# Designing a minibinder against a Helicobacter HP0495 family protein

The target was an HP0495 family protein from Helicobacter.

Target sequence: MRHIEGKPNIIYPCKWEFRIIGESQERLTTIIQELVQKPYNLIIKNHSSKGRFISMHLDVEVIDETERNSIYSALSSHPEVKMVL

Starting binder sequence: GMEDFKEFLEVVLNILEDDVVKSISQVFKIFKSTIEFSNEVAGDIFGDEADLVFKKMRITQEVLSNSDNFEVLKKALKQFIKWLIEQLEKKLNQ

In silico complex, binder last:
């Protein structure tokens, strides 16, 4: 799989945006609250036509790449989280 | 099944249209997730058209592998997702 140009040159701390897909707003909200131990902003962005899947937008300040990757890994490894970007 | 896959793709298409995807790496993650979901359901969903769907997947993957232009890659993925939704809608309406 090809990577474009490598990673951008990110200056920390910065606001990071995660987009998360799951099946339940209530469950995703609870999962994020449990996994993210600092202030964040969380909103629903969209849902499928019959509501079987939803996406949420998580904004959180990250102090370095390690914290960013830790949040990503925690979310993406959760069985009720279908996809994290 | 078919409905679940279509519903997943609807959310994916919205993400692609919502200007949230900012890197080629994210485009590839979405494509990979789409293929994995498709593999969970593909044989039963598409029946006679399974070969056509797999051919379309390979063409899309070839475009993704041969371009360094982010907008071209994102457009190719969006077109593939839209096409998949259309095929699923046809099957669901039969």
């Amino acid at each position: 799989m090809r990577h474009i140009e490598g990673k951008p040159n990110i200056i920390y701390p910065c606001k990071w945006e995660f987009r998360i897909i799951g099946e339940s707003q209530e469950r995703l909200t609870t999962i994020i609250q449990e996994l993210v131990q600092k202030p964040y902003n969380l909103i629903i962005k969209n849902h499928s036509s019959k509501g079987r899947f939803i996406s949420m937008h998580l904004d959180v300040e990250v102090i370095d790449e390690t914290e960013r990757n830790s949040i990503y890994s925690a979310l993406s490894s959760h069985p009720e989280v279908k996809m994290v970007l | 099944g078919m409905e679940d896959f279509k519903e997943f793709l609807e959310v994916v298409l919205n993400i692609l249209e919502d200007d949230v995807v900012k890197s080629i790496s994210q485009v590839f993650k979405i494509f990979k997730s789409t293929i994995e979901f498709s593999n969970e359901v593909a044989g039963d969903i598409f029946g006679d058209e399974a070969d056509l769907v797999f051919k379309k997947m390979r063409i899309t993957q070839e475009v993704l592998s041969n371009s360094d232009n982010f907008e071209v890659l994102k457009k190719a993925l969006k077109q593939f997702i839209k096409w998949l939704i259309e095929q699923l809608e046809k099957k669901l309406n039969q």

All structures and binding changes here were predicted by computer, not measured in a laboratory.

## Helix 1 and the loop after it

The first design carried F8L in binder helix 1, where the phenylalanine had rested against target I21 and F53. Predicted affinity fell, and F8 was kept. The leucine touched both residues and also target K82, but the binder shifted and lost contacts elsewhere, including the hydrogen bond from its E7 to target S49. The larger ring probably helped seat the helix.

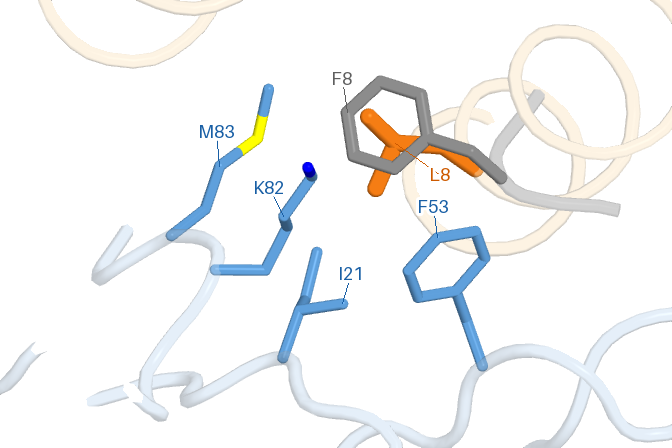
F8L, with the old side chain in gray, the new one in orange, and target I21, F53, K82 and M83 in blue. Only one of the repeated predictions is pictured each time, with dashes for its possible hydrogen bonds; the text goes by what most predictions agree on, which may be fewer bonds.

E7S shortened a glutamate that reached into a target loop, hydrogen bonding to S48, S49 and the backbone of K50, G51 and R52. This design ranked far worse than the start. Serine still bonded to target S48 and the backbone of R52 and F53, but no longer to S49, K50 or G51, and binder E3 lost its salt bridge to target K50. The loop appeared to need glutamate's reach and charge, which suit backbone NH groups.

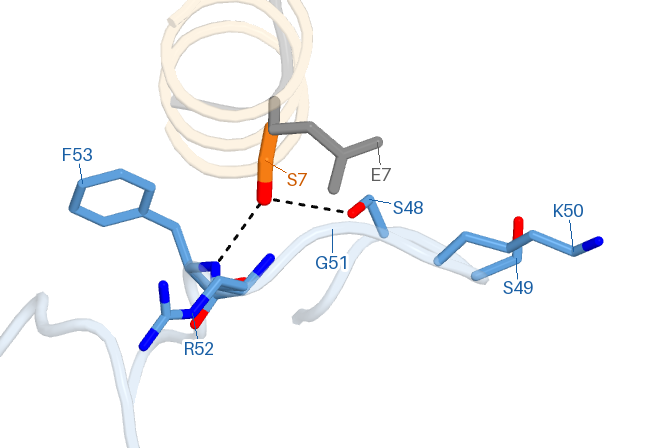
E7S beside the target loop from S48 to F53.

One turn along the helix, E10Y replaced a glutamate that hydrogen bonded to the side chain and backbone of target S49. The mutation was predicted to be very harmful and was dropped. The binder could not be placed reliably, so any new contacts were unknown, but tyrosine may have been unable to reproduce those bonds.

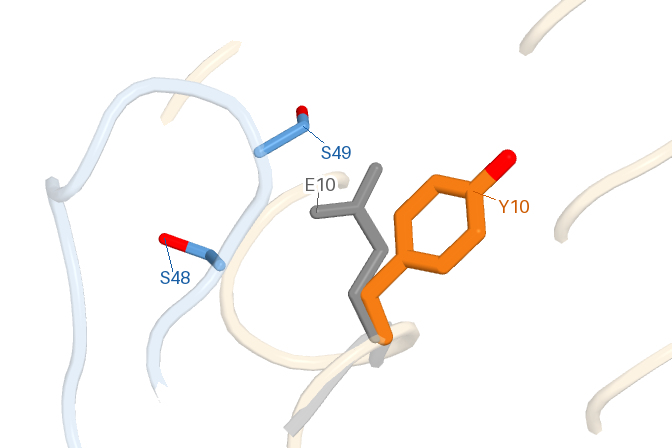
E10Y overlaid on the earlier pose, near target S48 and S49.

I15M changed a helix 1 residue lying against target strand residues R19 and I21. Predicted affinity rose, making this the best design so far. Methionine kept both contacts and also reached target L85. Its longer, unbranched side chain probably fitted the hydrophobic surface better, and M15 was carried forward.

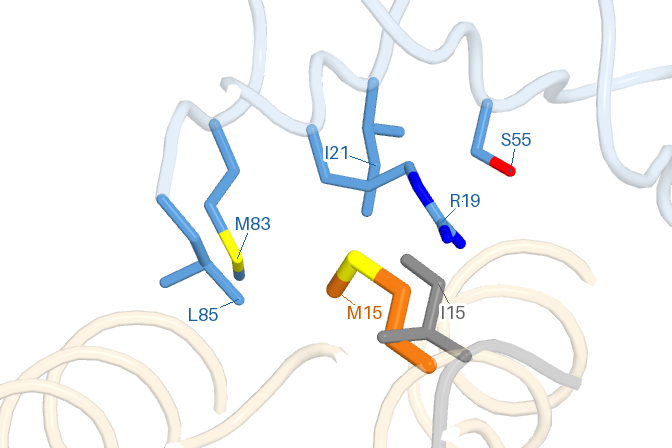
I15M among target R19, I21, S55, M83 and L85.

On that background, E10S put a small polar residue in place of the glutamate that touched target S48 and bonded to S49. Predicted affinity fell sharply, and no dependable pose emerged. Since a small replacement fared poorly too, tyrosine's bulk was unlikely to be the whole problem. Loss of the carboxylate offered a shared explanation.

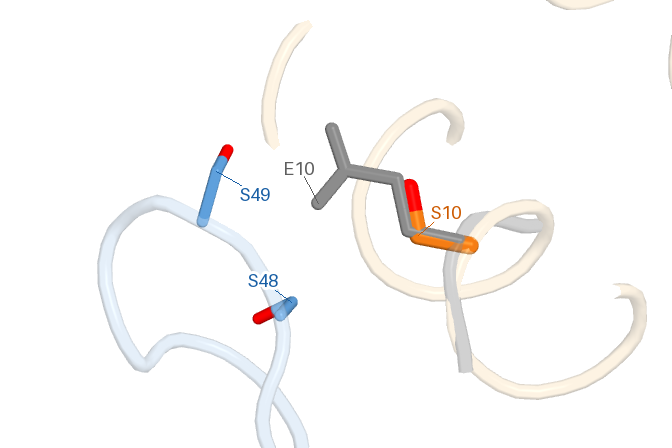
E10S overlaid on the earlier pose, beside target S48 and S49.

In the loop after helix 1, D18W replaced an aspartate that formed a salt bridge with target R19. It was expected to hurt greatly, so D18 stayed. The binder's placement was too uncertain to interpret. Losing the charge pair, crowding the loop with a large ring, or both could have been responsible.

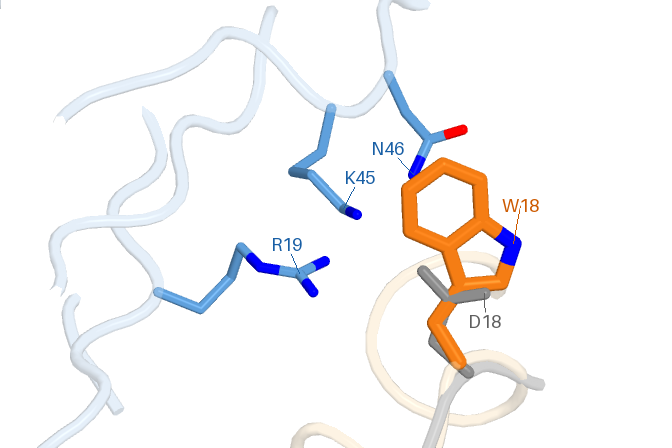
D18W overlaid on the earlier pose, with target R19, K45 and N46.

## The margins of the interface

F70Q altered binder helix 4, at a position with no consistent target contact. The design ranked far worse than the best design so far. Glutamine made no lasting contact either. Binder V12 gained a contact with target M83, but in helix 2, Q26 left target L85, F37 left target F53, and K29 lost its hydrogen bond to target Y72. The phenylalanine may have supported the binder's own fold, positioning the interface indirectly.

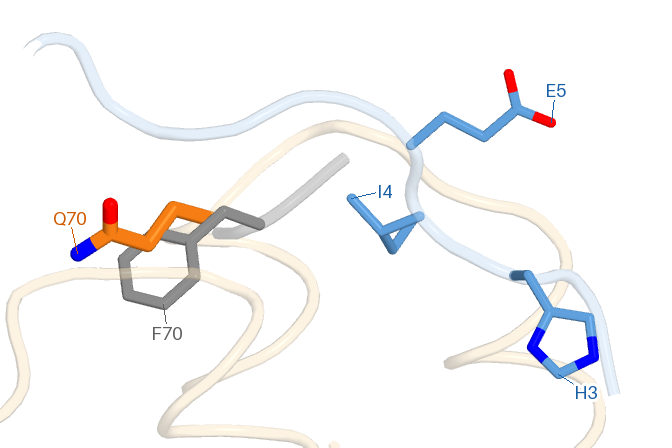
F70Q with target H3, I4 and E5.

E40Q removed the charge from a helix 2 residue that did not then engage the target steadily. The mutation was predicted to be harmless, but offered no gain and was not kept. Glutamine also found no regular partner, which probably explained the lack of effect.

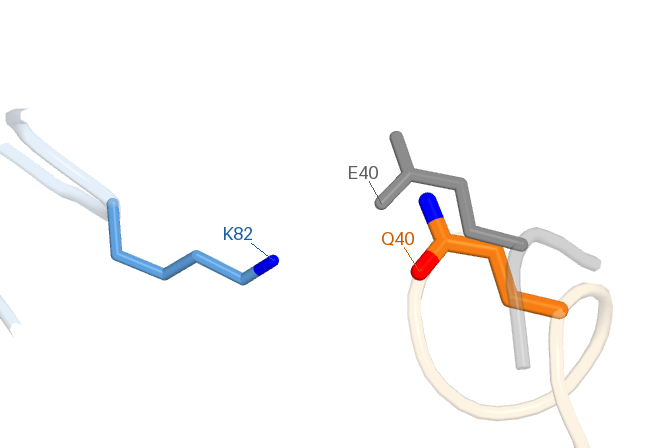
E40Q with target K82.

In helix 1, V12Y enlarged a valine that only grazed target I21 and M83. Predicted affinity fell steeply, and the complex had no trustworthy arrangement. Tyrosine may have been too large for the space, whether against the target or within the binder. Light contact was thus no guarantee of room to grow.

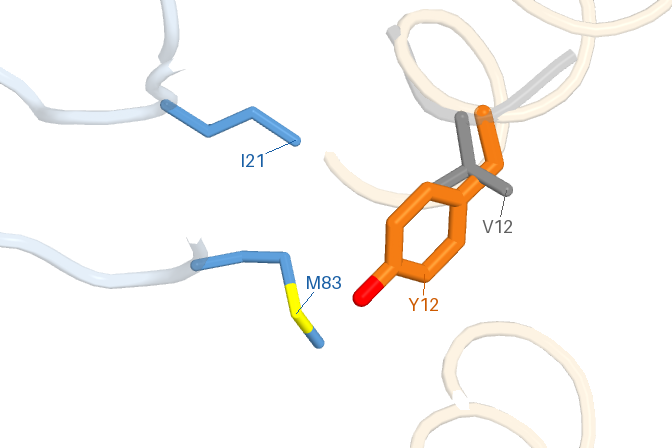
V12Y near target I21 and M83.

S33I changed a helix 2 serine at the edge of contact with target M83. The design ranked about level with the best design so far, and S33 was retained. Isoleucine settled against M83, while binder E7 stopped touching target F53. The gain and the loss may have offset each other.

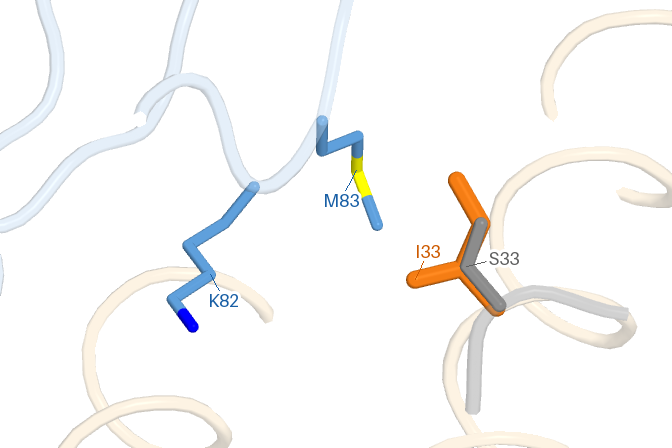
S33I beside target K82 and M83.

## Across the target's strands

N14M replaced a helix 1 asparagine that lay against target N46. It was predicted to be helpful, and M14 joined M15 in the best design so far. Methionine touched the same target residue, and binder S33 now rested on target M83. These contacts explained little, though methionine's stronger preference for helices might have steadied helix 1.

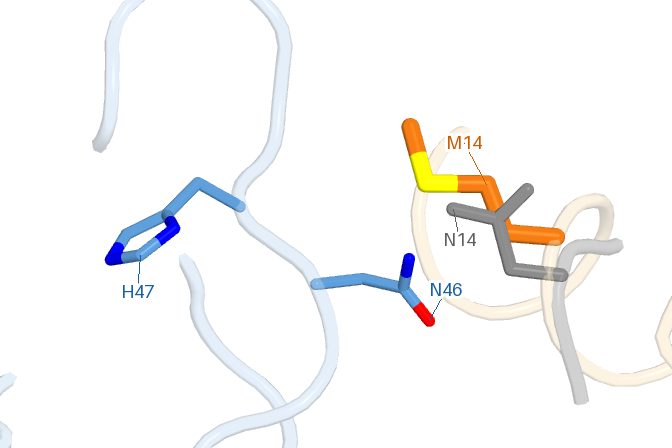
N14M beside target N46 and H47.

Q26D introduced a negative charge in helix 2, where the glutamine had touched target L85. Predicted affinity rose, and D26 was carried forward with both methionines. Aspartate kept the L85 contact and formed a salt bridge with target R19. Binder V20 also gained a backbone hydrogen bond to R19 and a contact with target H57, although binder M15 lost touch with L85. Pairing with the arginine probably helped organize this region.

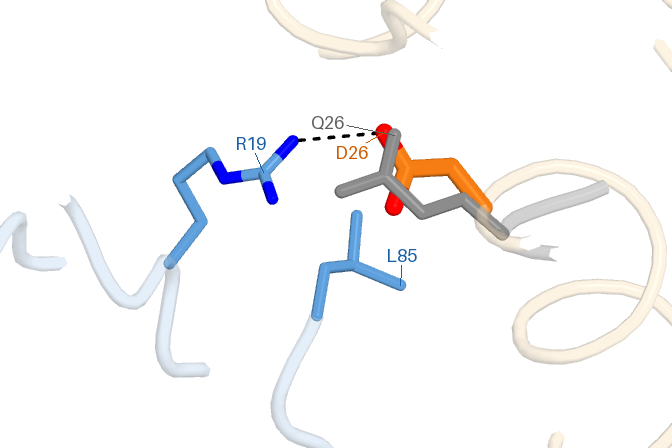
Q26D with target R19 and L85.

Further along helix 2, K29Q replaced a lysine that leaned on target Y72 and L85. Predicted affinity hardly moved, so K29 remained. Glutamine still touched L85 and traded packing against Y72 for a hydrogen bond to it. Either long polar side chain seemed adequate, with or without a charge.

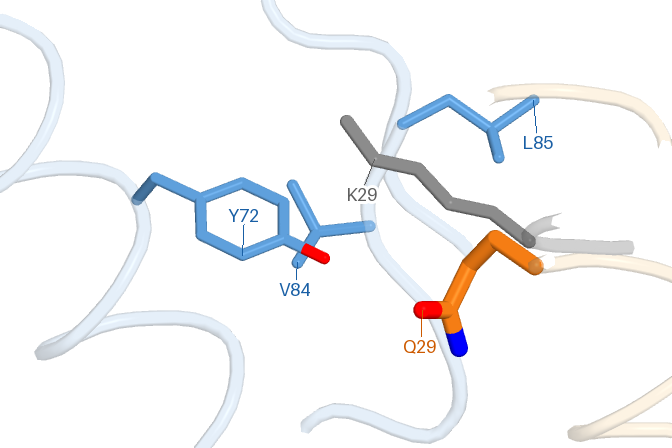
K29Q near target Y72, V84 and L85.

## Binder helix 3 and the target's S48–F53 loop

M57K placed a positive charge in binder helix 3, where methionine had no persistent contact with the target. It was expected neither to help nor to hurt, and was not adopted. Lysine likewise stayed out of the interface, suggesting that this position contributed little to recognition.

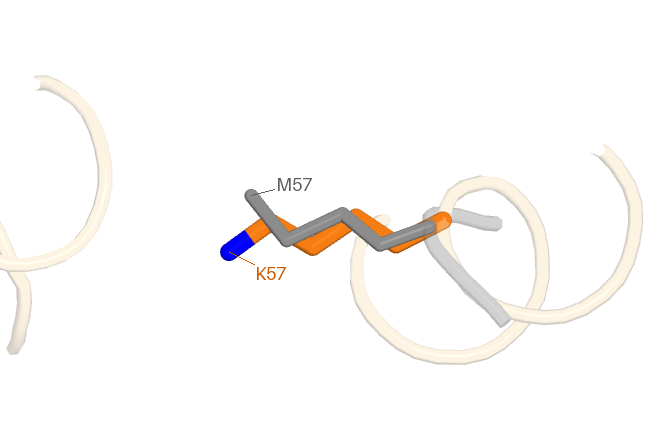
M57K, with no target residue close enough to be drawn.

Back in helix 1, E10R reversed the charge of the glutamate bonded to target S49. The design ranked far worse than the best design so far. Arginine made no stable target contact, binder E3 lost a salt bridge to target R52, and binder V11 separated from target S55. Together with the tyrosine and serine results, this suggested that S49 needed a well-placed hydrogen bond acceptor with glutamate's reach.

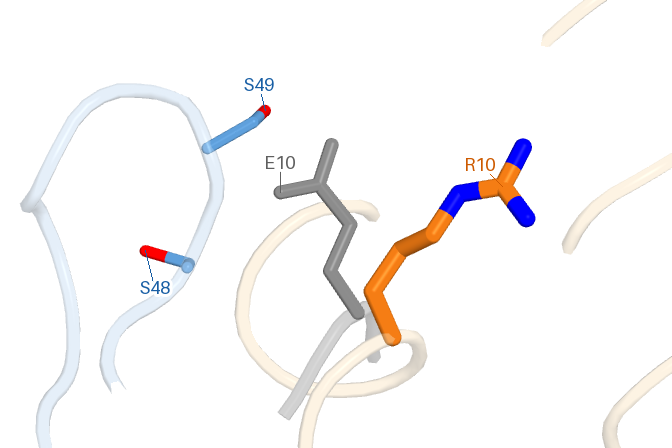
E10R beside target S48 and S49.

E7K reversed the charge of the glutamate that nestled in the same target loop, bonding to its serines and backbone. It was predicted to be severely harmful and was rejected, with no reliable pose to examine. Lysine's charged amine cannot accept hydrogen bonds, and target K50 and R52 may have repelled it. As with E7S, the missing carboxylate was the likely cause.

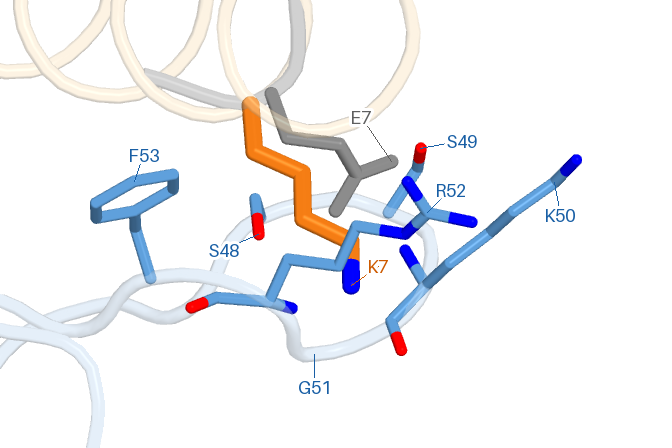
E7K overlaid on the earlier pose, with the target loop from S48 to F53.

## The whole interface

The best design overall combined N14M, I15M and Q26D. It ranked far better than the start, and its interface was predicted with confidence.

Final binder sequence: GMEDFKEFLEVVLMMLEDDVVKSISDVFKIFKSTIEFSNEVAGDIFGDEADLVFKKMRITQEVLSNSDNFEVLKKALKQFIKWLIEQLEKKLNQ

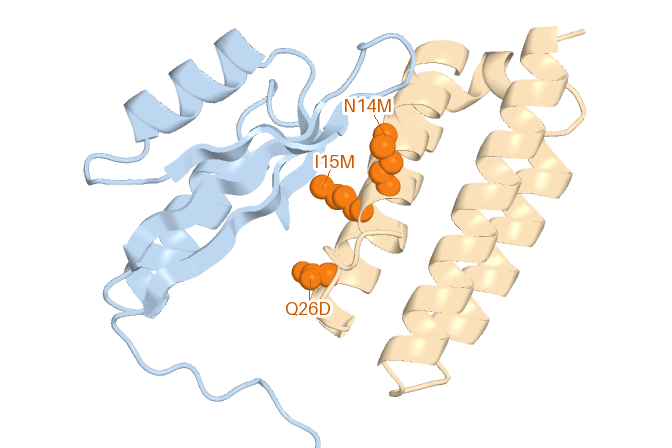
The final complex, with the target in pale blue, the binder in pale orange, and the side chains changed by N14M, I15M and Q26D as orange spheres.

Against the target's S48–F53 loop, the predictions favored glutamates at binder positions 7 and 10, where they could accept hydrogen bonds from serines and backbone. Binder E3 and D4 added salt bridges to target R52.

Over the hydrophobic surface of target I21, F53, M83 and L85, the predictions favored phenylalanine over leucine at binder position 8 and methionine over isoleucine at 15, with binder V11, I30 and F37 also packing there. They preferred methionine at binder position 14, against target N46, and aspartate at 26, paired with target R19. Binder positions 29, 33, 40 and 57 each tolerated the one substitution tried.

The changes to avoid, by these predictions, were replacing binder E7 or E10, putting large aromatic rings at V12 or D18, and making F70 polar, even though it had no steady contact with the target.